The target was a thioredoxin family protein from Streptomyces, with the sequence: MGTTDHRHVESLNSPGMIDLTELDTFYAVTQLERLSIWFFDADWCGPCRLVHVRYRNLAEHYGDQVLFYRVAVDDVPEICEALHVQQIPSTFAYRMGEALDWPWPGFSAATTQEDYQGWIDKHL

The starting binder was a nanobody, numbered sequentially along its chain: QVQLVESGGALVQPGGSLRLSCAASGFISKALQLRWYRQAPGKEREWVAGMNVYLDRTSYEDSVKGRFTISRDDARNTVYLQMNSLKPEDTAVYYCNVQTLQGYWGQGTQVTVSS

Modelled complex:
């Protein structure tokens, strides 16, 4: 079993967002033709909770068209060290091994669901 | 967090060869992409060569295919650009780029190809 299956869900109670548990999953999924969104957070981070709600809504809207991953920095500190995570909340987007310029790295009260969807629709 | 230092740039005659090095302060085996760019005076920075680390796949801008080779030495955390059959058009400052979660850039090394 050398291939990580992105359908493997660490939390069955969050069907639109997947908890990252292995570094190889990050490398394998970011190579996919399917867009993946990677949200780095922690339970103690107030702004992270607000961003998480927005991304859960996006995950429900897009279904299997977009993969939404949550990276909980306290659960996988060695992965976050390997990826050089500098701050939370932070968000990164990838497709076919290329980093895409996600415009909202943290929380912004002014950003709407339509703003997120507009960007995502351009990159499907 | 990842610092990059390029070296190996020099003045060389047309038809000559150079090897550029890019020493990284972090593990390049954990990168997504390793890249070389160049910038001639008054021009925009342009992509030259790249390596997808996970797939171990290289790619090249058309004008350098067959002449340039990107490689890496994971033990030394170093990315290389071997440049053969150099032309005056290759004159530029060459930049190393390492993409992890973020992208990191070096300060550049000057390559001048001139008679």
């Amino acid at each position: 079993m050398g291939t990580t299956d992105h359908r493997h869900v660490e939390s069955l109670n969050s069907p639109g967002m997947i908890d990252l548990t292995e570094l190889d999953t990050f490398y394998a999924v970011t190579q996919l033709e399917r867009l993946s969104i990677w949200f780095f957070d922690a339970d103690w981070c107030g702004p992270c909770r607000l961003v998480h709600v927005r991304y859960r809504n996006l995950a429900e809207h897009y279904g299997d068209q977009v993969l939404f991953y949550r990276v909980a920095v306290d659960d996988v500190p060695e992965i976050c060290e390997a990826l050089h995570v500098q701050q939370i909340p932070s968000t990164f987007a990838y497709r076919m091994g290329e980093a895409l310029d996600w415009p909202w790295p943290g929380f912004s009260a002014a950003t709407t669901q339509e703003d997120y969807q507009g960007w995502i629709d351009k990159h499907l | 967090q990842v610092q990059l230092v390029e070296s190996g740039g020099a003045l060389v005659q047309p038809g000559g060869s150079l090897r550029l090095s890019c020493a990284a302060s972090g593990f390049i085996s954990k990168a997504l992409q390793l890249r070389w760019y160049r910038q001639a005076p008054g021009k925009e920075r342009e992509w030259v060569a790249g390596m997808n680390v996970y797939l171990d796949r290289t790619s090249y801008e058309d004008s350098v295919k067959g002449r340039f080779t990107i490689s890496r030495d994971d033990a030394r955390n170093t990315v290389y650009l071997q440049m053969n059959s150099l032309k005056p058009e290759d004159t530029a400052v060459y930049y190393c780029n390492v993409q992890t979660l973020q992208g990191y850039w070096g300060q550049g090394t000057q390559v001048t190809v001139s008679s």

The site on the target comprised helical residues (Phe26, Tyr27, Ala28, Gln31, Ala82, Leu83), strand residues (Phe40, Phe92, Tyr94) and loops (His84 to Gln86, Gly97 to Ala99). All structures and binding outcomes described here were estimated by computation, and none was measured.

At the start, binder Leu101 in CDR3 lay against target Phe26, Phe40, Leu83, Val85, Phe92 and Tyr94. In CDR2, Tyr54 rested on the target's Tyr27 helix, and in CDR1, Arg35 formed a salt bridge with target Glu98. Each candidate was made from, and compared with, the best design so far, termed the working design.

## Candidate 1

Changing alanine 31 to glycine, arginine 57 to serine and threonine 100 to valine was favored by the calculation. In CDR3, Thr100 had only grazed the target, whereas Val100 packed on target Leu83, plausibly because a methyl suits that nonpolar neighbour better than a hydroxyl. Neither Gly31 nor Ser57 made steady contact. Binder Phe27 also gained packing on target His84, and binder Gln99 gained hydrogen bonds to the backbone of target Gly97 and Ala99. All three substitutions entered the working design, their separate contributions unresolved.

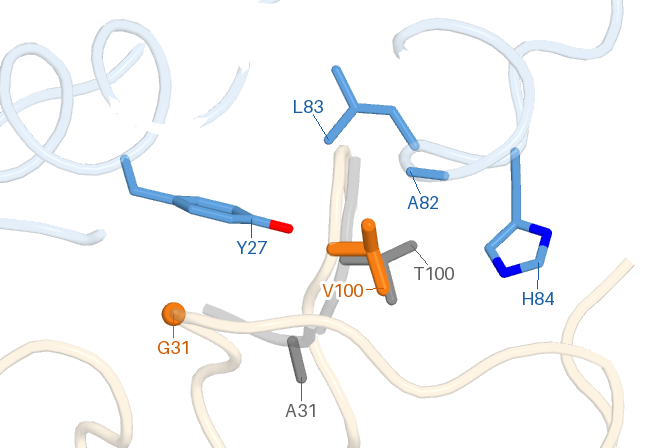
Threonine 100 to valine and alanine 31 to glycine (old side chains gray, new orange), with target Tyr27, Leu83 and His84 in blue. Each close-up shows one of several predicted models, with close polar atoms joined by dashes; the text follows the consensus of the predictions, so the two can differ.

## Candidate 2

Glycine 31 to leucine, glutamine 33 to glutamate and glutamine 99 to leucine were together expected to reduce affinity sharply. No reliable complex was predicted. Both glutamines had hydrogen-bonded to the target backbone at Gly97. Leucine and charged glutamate lack a side-chain donor, and Glu33 might also have repelled target Glu98.

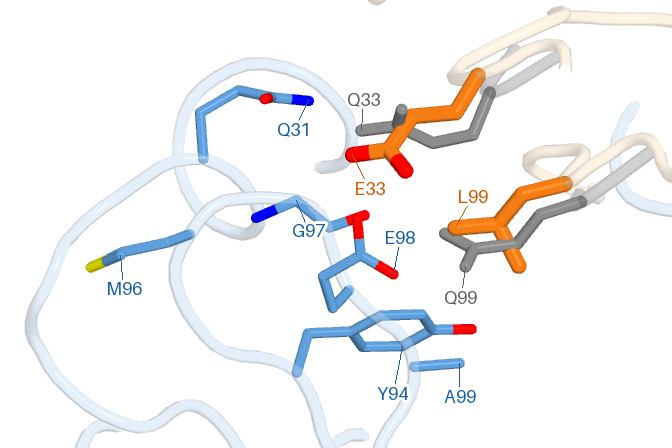
Glutamine 99 to leucine and glutamine 33 to glutamate, laid onto the earlier pose beside target Gly97, Glu98 and Ala99.

## Candidate 3

The calculation strongly disfavored serine 29 to isoleucine with tyrosine 54 to glycine and valine 100 to threonine. The binder's placement became uncertain. Ser29 in CDR1 had been marginal to the interface, so the likelier costs were losing the Tyr54 ring from target Tyr27, Ala28 and Gln31 and returning a hydroxyl beside target Leu83.

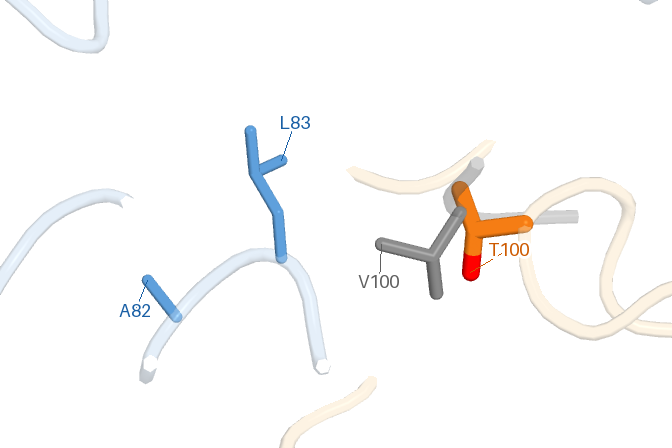
Valine 100 to threonine, laid onto the earlier pose near target Ala82 and Leu83.

## Candidate 4

A large loss of affinity was expected from serine 29 to methionine, leucine 55 to tyrosine and leucine 101 to proline. No credible pose emerged. Binder Ser29 and Leu55 had only brushed the target, but Leu101 had both occupied the hydrophobic pocket and hydrogen-bonded through its backbone to target Tyr94. Proline, with a shorter reach and no amide hydrogen, could have compromised both roles.

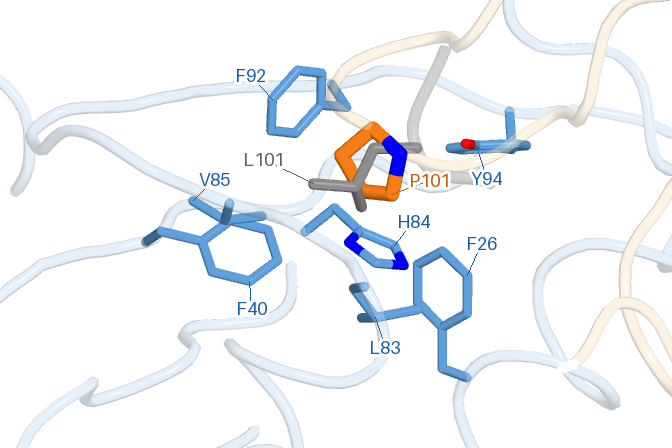
Leucine 101 to proline among target Phe26, Phe40, Leu83, Phe92 and Tyr94.

## Candidate 5

Serine 29 to valine, tyrosine 54 to isoleucine and leucine 101 to glutamate were heavily disfavored by the calculation. The complex could not be modelled with confidence. Burying a carboxylate among the target's phenylalanines would be costly, and isoleucine could not offer the target helix the flat face of Tyr54.

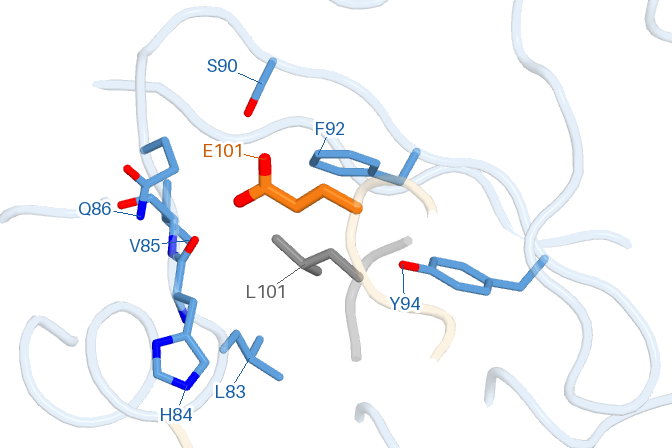
Leucine 101 to glutamate, laid onto the earlier pose near target Leu83, Val85, Phe92 and Tyr94.

## Candidate 6

Combining arginine 35 to leucine, tyrosine 54 to asparagine and tyrosine 104 to tryptophan was expected to reduce affinity greatly. No dependable pose was found. The substitutions removed both the charge that paired with target Glu98 and the ring on the target helix, and either might have mattered. Tyr104 in CDR3 had only skimmed target His84.

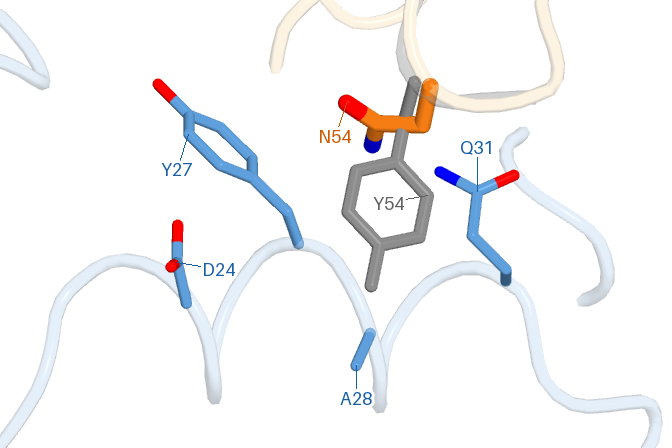
Tyrosine 54 to asparagine, laid onto the earlier pose beside target Tyr27, Ala28 and Gln31.

## Candidate 7

Glutamine 99 to lysine, leucine 101 to isoleucine and tyrosine 104 to phenylalanine were strongly disfavored by the calculation. The binding arrangement was left unresolved. Isoleucine is as hydrophobic as leucine but branches nearer the backbone, which may have fitted the pocket poorly. Lys99 also replaced an amide that had hydrogen-bonded to target Gly97 and Ala99.

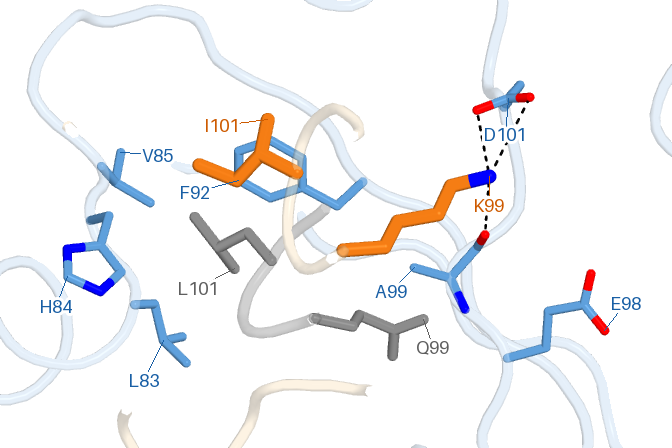
Leucine 101 to isoleucine and glutamine 99 to lysine, with target Leu83, Phe92, Glu98 and Ala99.

## Candidate 8

Affinity was expected to fall with phenylalanine 27 to methionine, arginine 35 to phenylalanine and tyrosine 104 to asparagine. The binder adopted a different pose, with Phe35 against target Pro47 and Phe107, outside the original site. Met27 and Asn104 made no steady contact, whereas their predecessors had touched target His84. The lost salt bridge to target Glu98 may therefore have helped orient the binder.

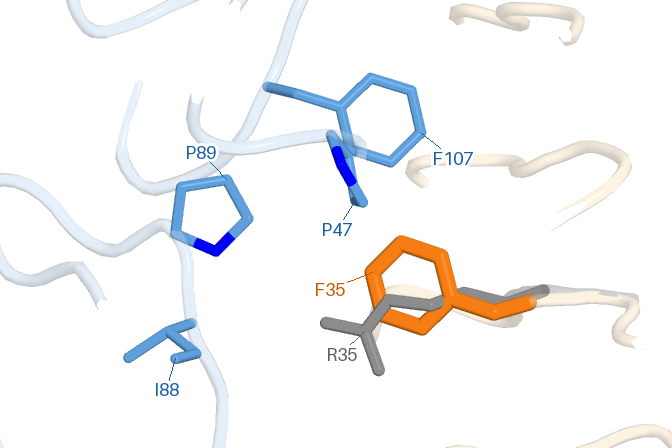
Arginine 35 to phenylalanine near target Pro47 and Phe107, with the old binder laid onto the new pose.

## Candidate 9

Arginine 35 to tyrosine paired with leucine 101 to valine was markedly disfavored by the calculation. No convincing complex resulted. Tyrosine could not supply a charge for target Glu98, and the shorter valine probably left the pocket underfilled.

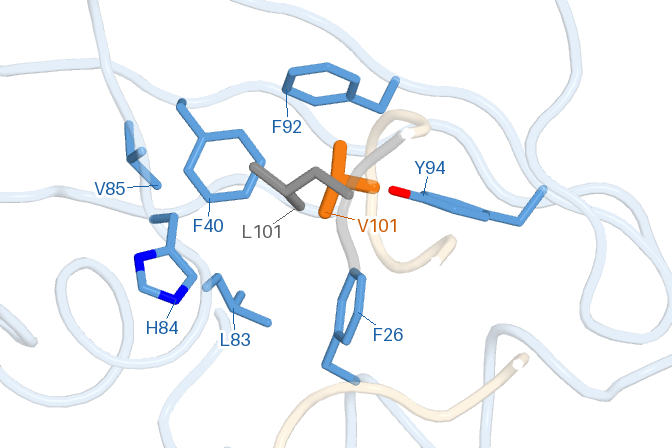
Leucine 101 to valine, laid onto the earlier pose among target Phe26, Phe40, Phe92 and Tyr94.

## Candidate 10

Lysine 30 to tyrosine, asparagine 52 to histidine and leucine 101 to tryptophan were expected to reduce affinity steeply. The predicted pose was unreliable. Binder Lys30 had lain against target Tyr27, and Asn52 in CDR2 had hydrogen-bonded to target Gln31. Rings may have crowded these positions, and tryptophan was probably too large for the pocket.

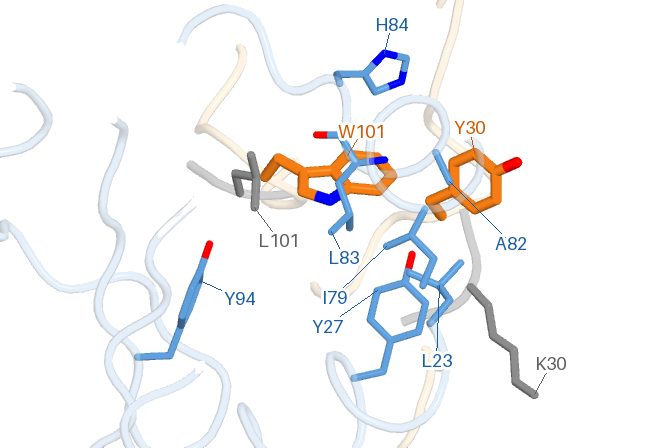
Leucine 101 to tryptophan and lysine 30 to tyrosine, laid onto the earlier pose near target Tyr27, Leu83 and Tyr94.

## Candidate 11

The calculation disfavored glycine 31 to alanine with glutamine 33 to asparagine and asparagine 52 to threonine. Asn33 kept the hydrogen bond to target Gly97, but Thr52 lost the one to target Gln31, and Ala31 only brushed target Tyr27. The contacts that binder Phe27 and Gln99 had gained in the first candidate disappeared as alanine returned, hinting that Gly31 helped the loops settle.

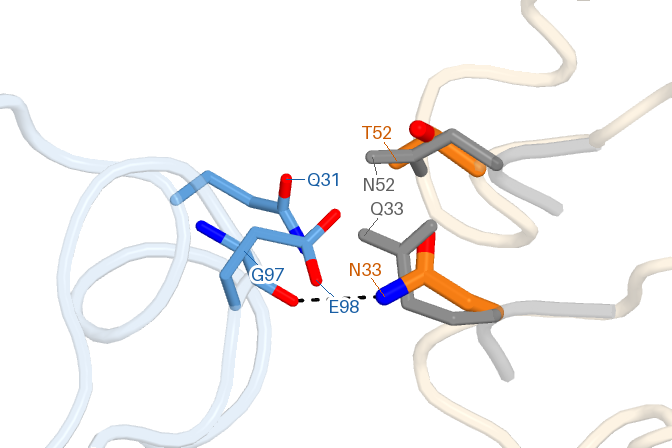
Glutamine 33 to asparagine and asparagine 52 to threonine, with target Gln31, Gly97 and Glu98.

## Candidate 12

Leucine 32 to serine, glutamine 33 to asparagine and asparagine 52 to methionine were expected to reduce affinity. Position 32 in CDR1 made no steady contact before or after, and Asn33 still bonded to target Gly97. Met52 packed on target Gln31 without hydrogen-bonding, again suggesting that an amide suited this position. Binder Arg35 and Tyr54 gained contacts, but Val2 left target His84 and Lys30 lost its backbone bond to target Tyr27.

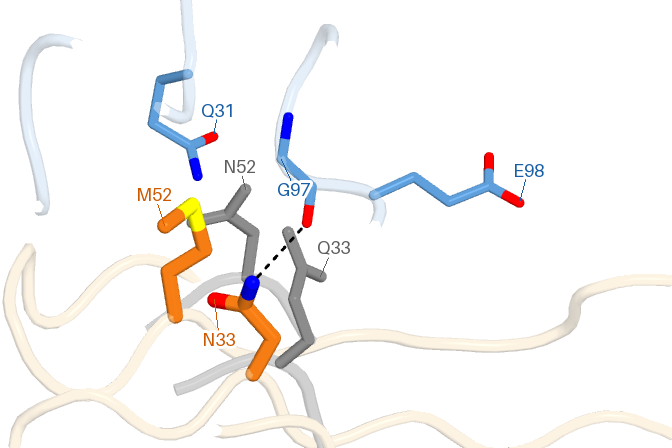
Glutamine 33 to asparagine and asparagine 52 to methionine, with target Gln31, Gly97 and Glu98.

## Candidate 13

Tyrosine 54 to leucine with leucine 101 to histidine was severely disfavored by the calculation. The binder could not be placed confidently. One substitution took the aromatic ring off the target helix and the other put a polar ring at the hydrophobic pocket, so either could have been responsible.

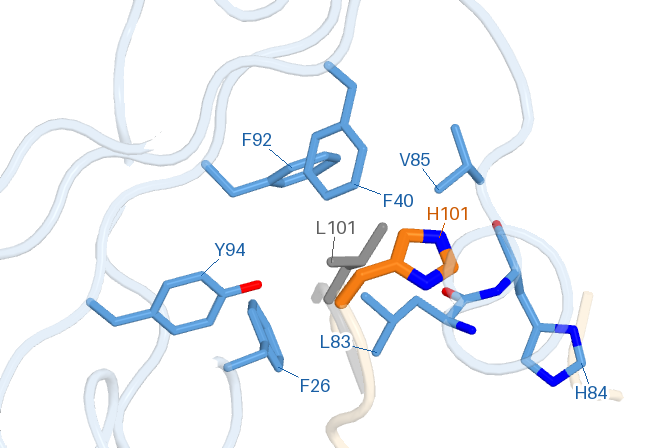
Leucine 101 to histidine, laid onto the earlier pose among target Phe26, Phe40, Phe92 and Tyr94.

## Candidate 14

Much lower affinity was expected for serine 29 to proline, valine 100 to serine and leucine 101 to isoleucine. No trustworthy pose was obtained. Serine withdrew nonpolar surface from target Leu83, and proline may have constrained CDR1. This second unfavorable result involving Ile101 suggested that the pocket selected for shape as well as hydrophobicity.

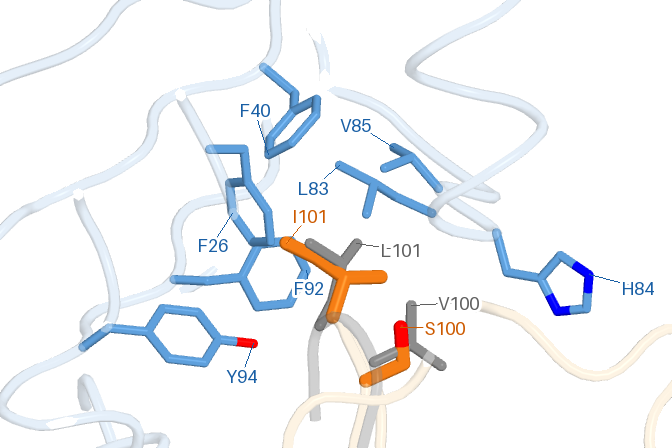
Leucine 101 to isoleucine and valine 100 to serine, with target Phe40, Leu83, Phe92 and Tyr94.

## Candidate 15

Lysine 30 to glutamine, glutamine 33 to arginine and arginine 35 to lysine were expected to leave affinity essentially unchanged. Gln30 retained the backbone bond to target Tyr27, and Lys35 the salt bridge to target Glu98. Arg33 added its own bridge to Glu98 and a bond to the backbone of target Met96, while binder Phe27 left target His84. The added polar contacts brought no net benefit, and the working design was retained.

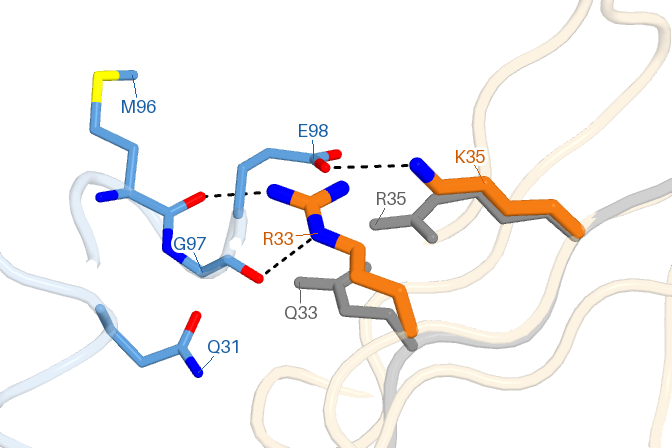
Glutamine 33 to arginine and arginine 35 to lysine, with target Met96, Gly97 and Glu98.

## Candidate 16

Lysine 30 to glycine, arginine 35 to lysine and tyrosine 104 to tryptophan were expected to enhance affinity. Gly30 gave up packing on target Tyr27 but kept the backbone bond, which needs no side chain, and Lys35 preserved the salt bridge. Trp104 packed on target Gln86, plausibly through its broader ring, so its presence in candidate 6 had probably not been the main liability there. Binder Gln33 gained packing on target Glu98, while Phe27 loosened from target His84. All three substitutions were carried forward.

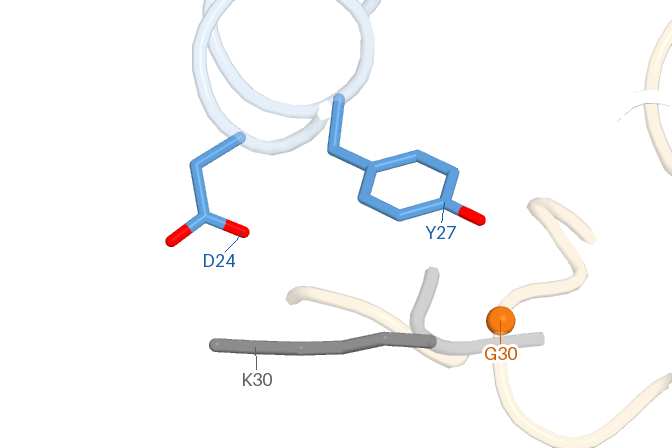
Lysine 30 to glycine beside target Asp24 and Tyr27.

## Candidate 17

Phenylalanine 27 to glycine, leucine 32 to tyrosine and glutamine 33 to phenylalanine were strongly disfavored by the calculation. The model gave no secure pose. In the new working design, binder Leu32 had lain against target Phe26, Tyr27 and Tyr94, where tyrosine may have been too bulky. Phe33 could not donate a side-chain hydrogen bond to target Gly97, and Gly27 removed a ring that had lightly touched the target.

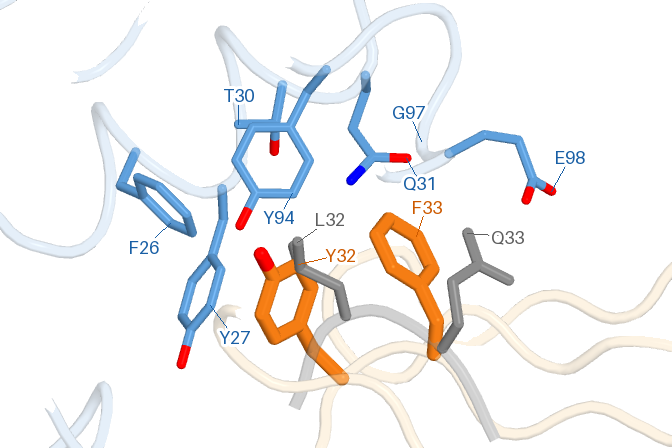
Leucine 32 to tyrosine and glutamine 33 to phenylalanine, with target Phe26, Tyr27, Tyr94 and Gly97.

## Candidate 18

Leucine 32 to serine with glycine 103 to asparagine was favored by the calculation. Neither Ser32 nor Asn103 in CDR3 made steady contact, although binder Ser29 now packed on target Tyr27. The Leu32 packing was lost, as were the contacts of binder Gln99, Val100 and Leu101 with target Gly97, His84 and Val85, respectively. The contacts did not explain the gain, and Ser32 had also appeared in the disfavored candidate 12. Both substitutions were kept.

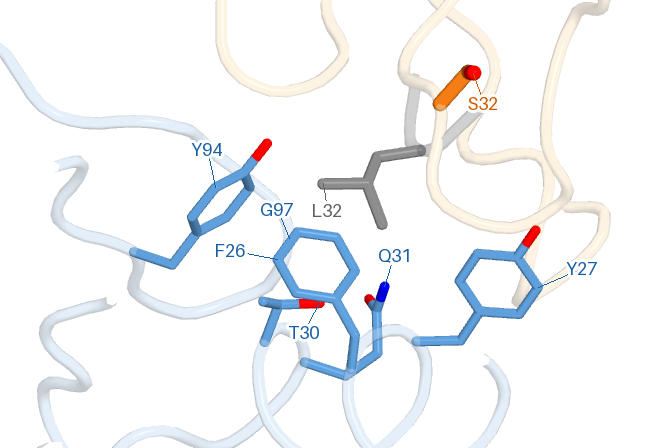
Leucine 32 to serine near target Phe26, Tyr27 and Tyr94.

## The resulting design

Candidate 18 was the best design overall, with a confidently modelled interface and much higher expected affinity than the starting nanobody.

Its sequence was: QVQLVESGGALVQPGGSLRLSCAASGFISGGSQLKWYRQAPGKEREWVAGMNVYLDSTSYEDSVKGRFTISRDDARNTVYLQMNSLKPEDTAVYYCNVQVLQNWWGQGTQVTVSS

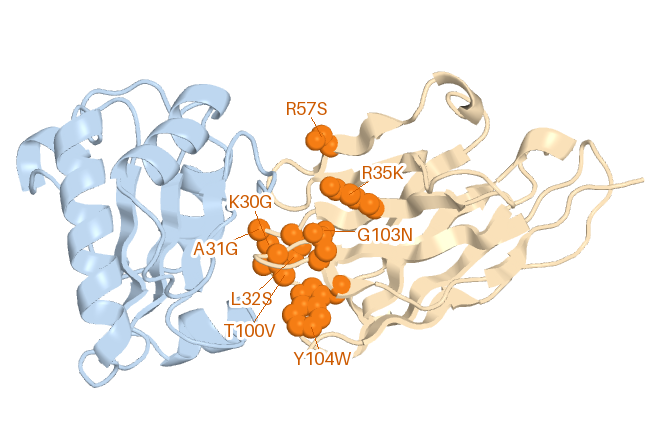
The final complex, with the target pale blue, the binder pale orange and the side chains that differ from the start as orange spheres.

Because substitutions were always combined, the preferences of single positions remained inferences. The predictions most consistently favored binder Leu101 in the pocket of target Phe26, Phe40, Leu83 and Phe92, with its backbone bonded to target Tyr94, and binder Tyr54 across target Tyr27, Ala28 and Gln31. Every candidate that replaced either was strongly disfavored.

Around these anchors, the predictions favored a positive charge at binder position 35 for target Glu98, a hydrogen-bond donor at 33 for target Gly97, and amides at 52 and 99 for target Gln31 and Ala99. They also favored nonpolar Val100 on target Leu83, a broad ring at 104 against target His84 and Gln86, and small residues at 30 to 32, where the backbone of Gly30 engaged target Tyr27. The changes to avoid, by these predictions, were altering the size, branching or polarity of Leu101, removing the ring at 54, neutralizing position 35 and crowding CDR1 with bulky side chains.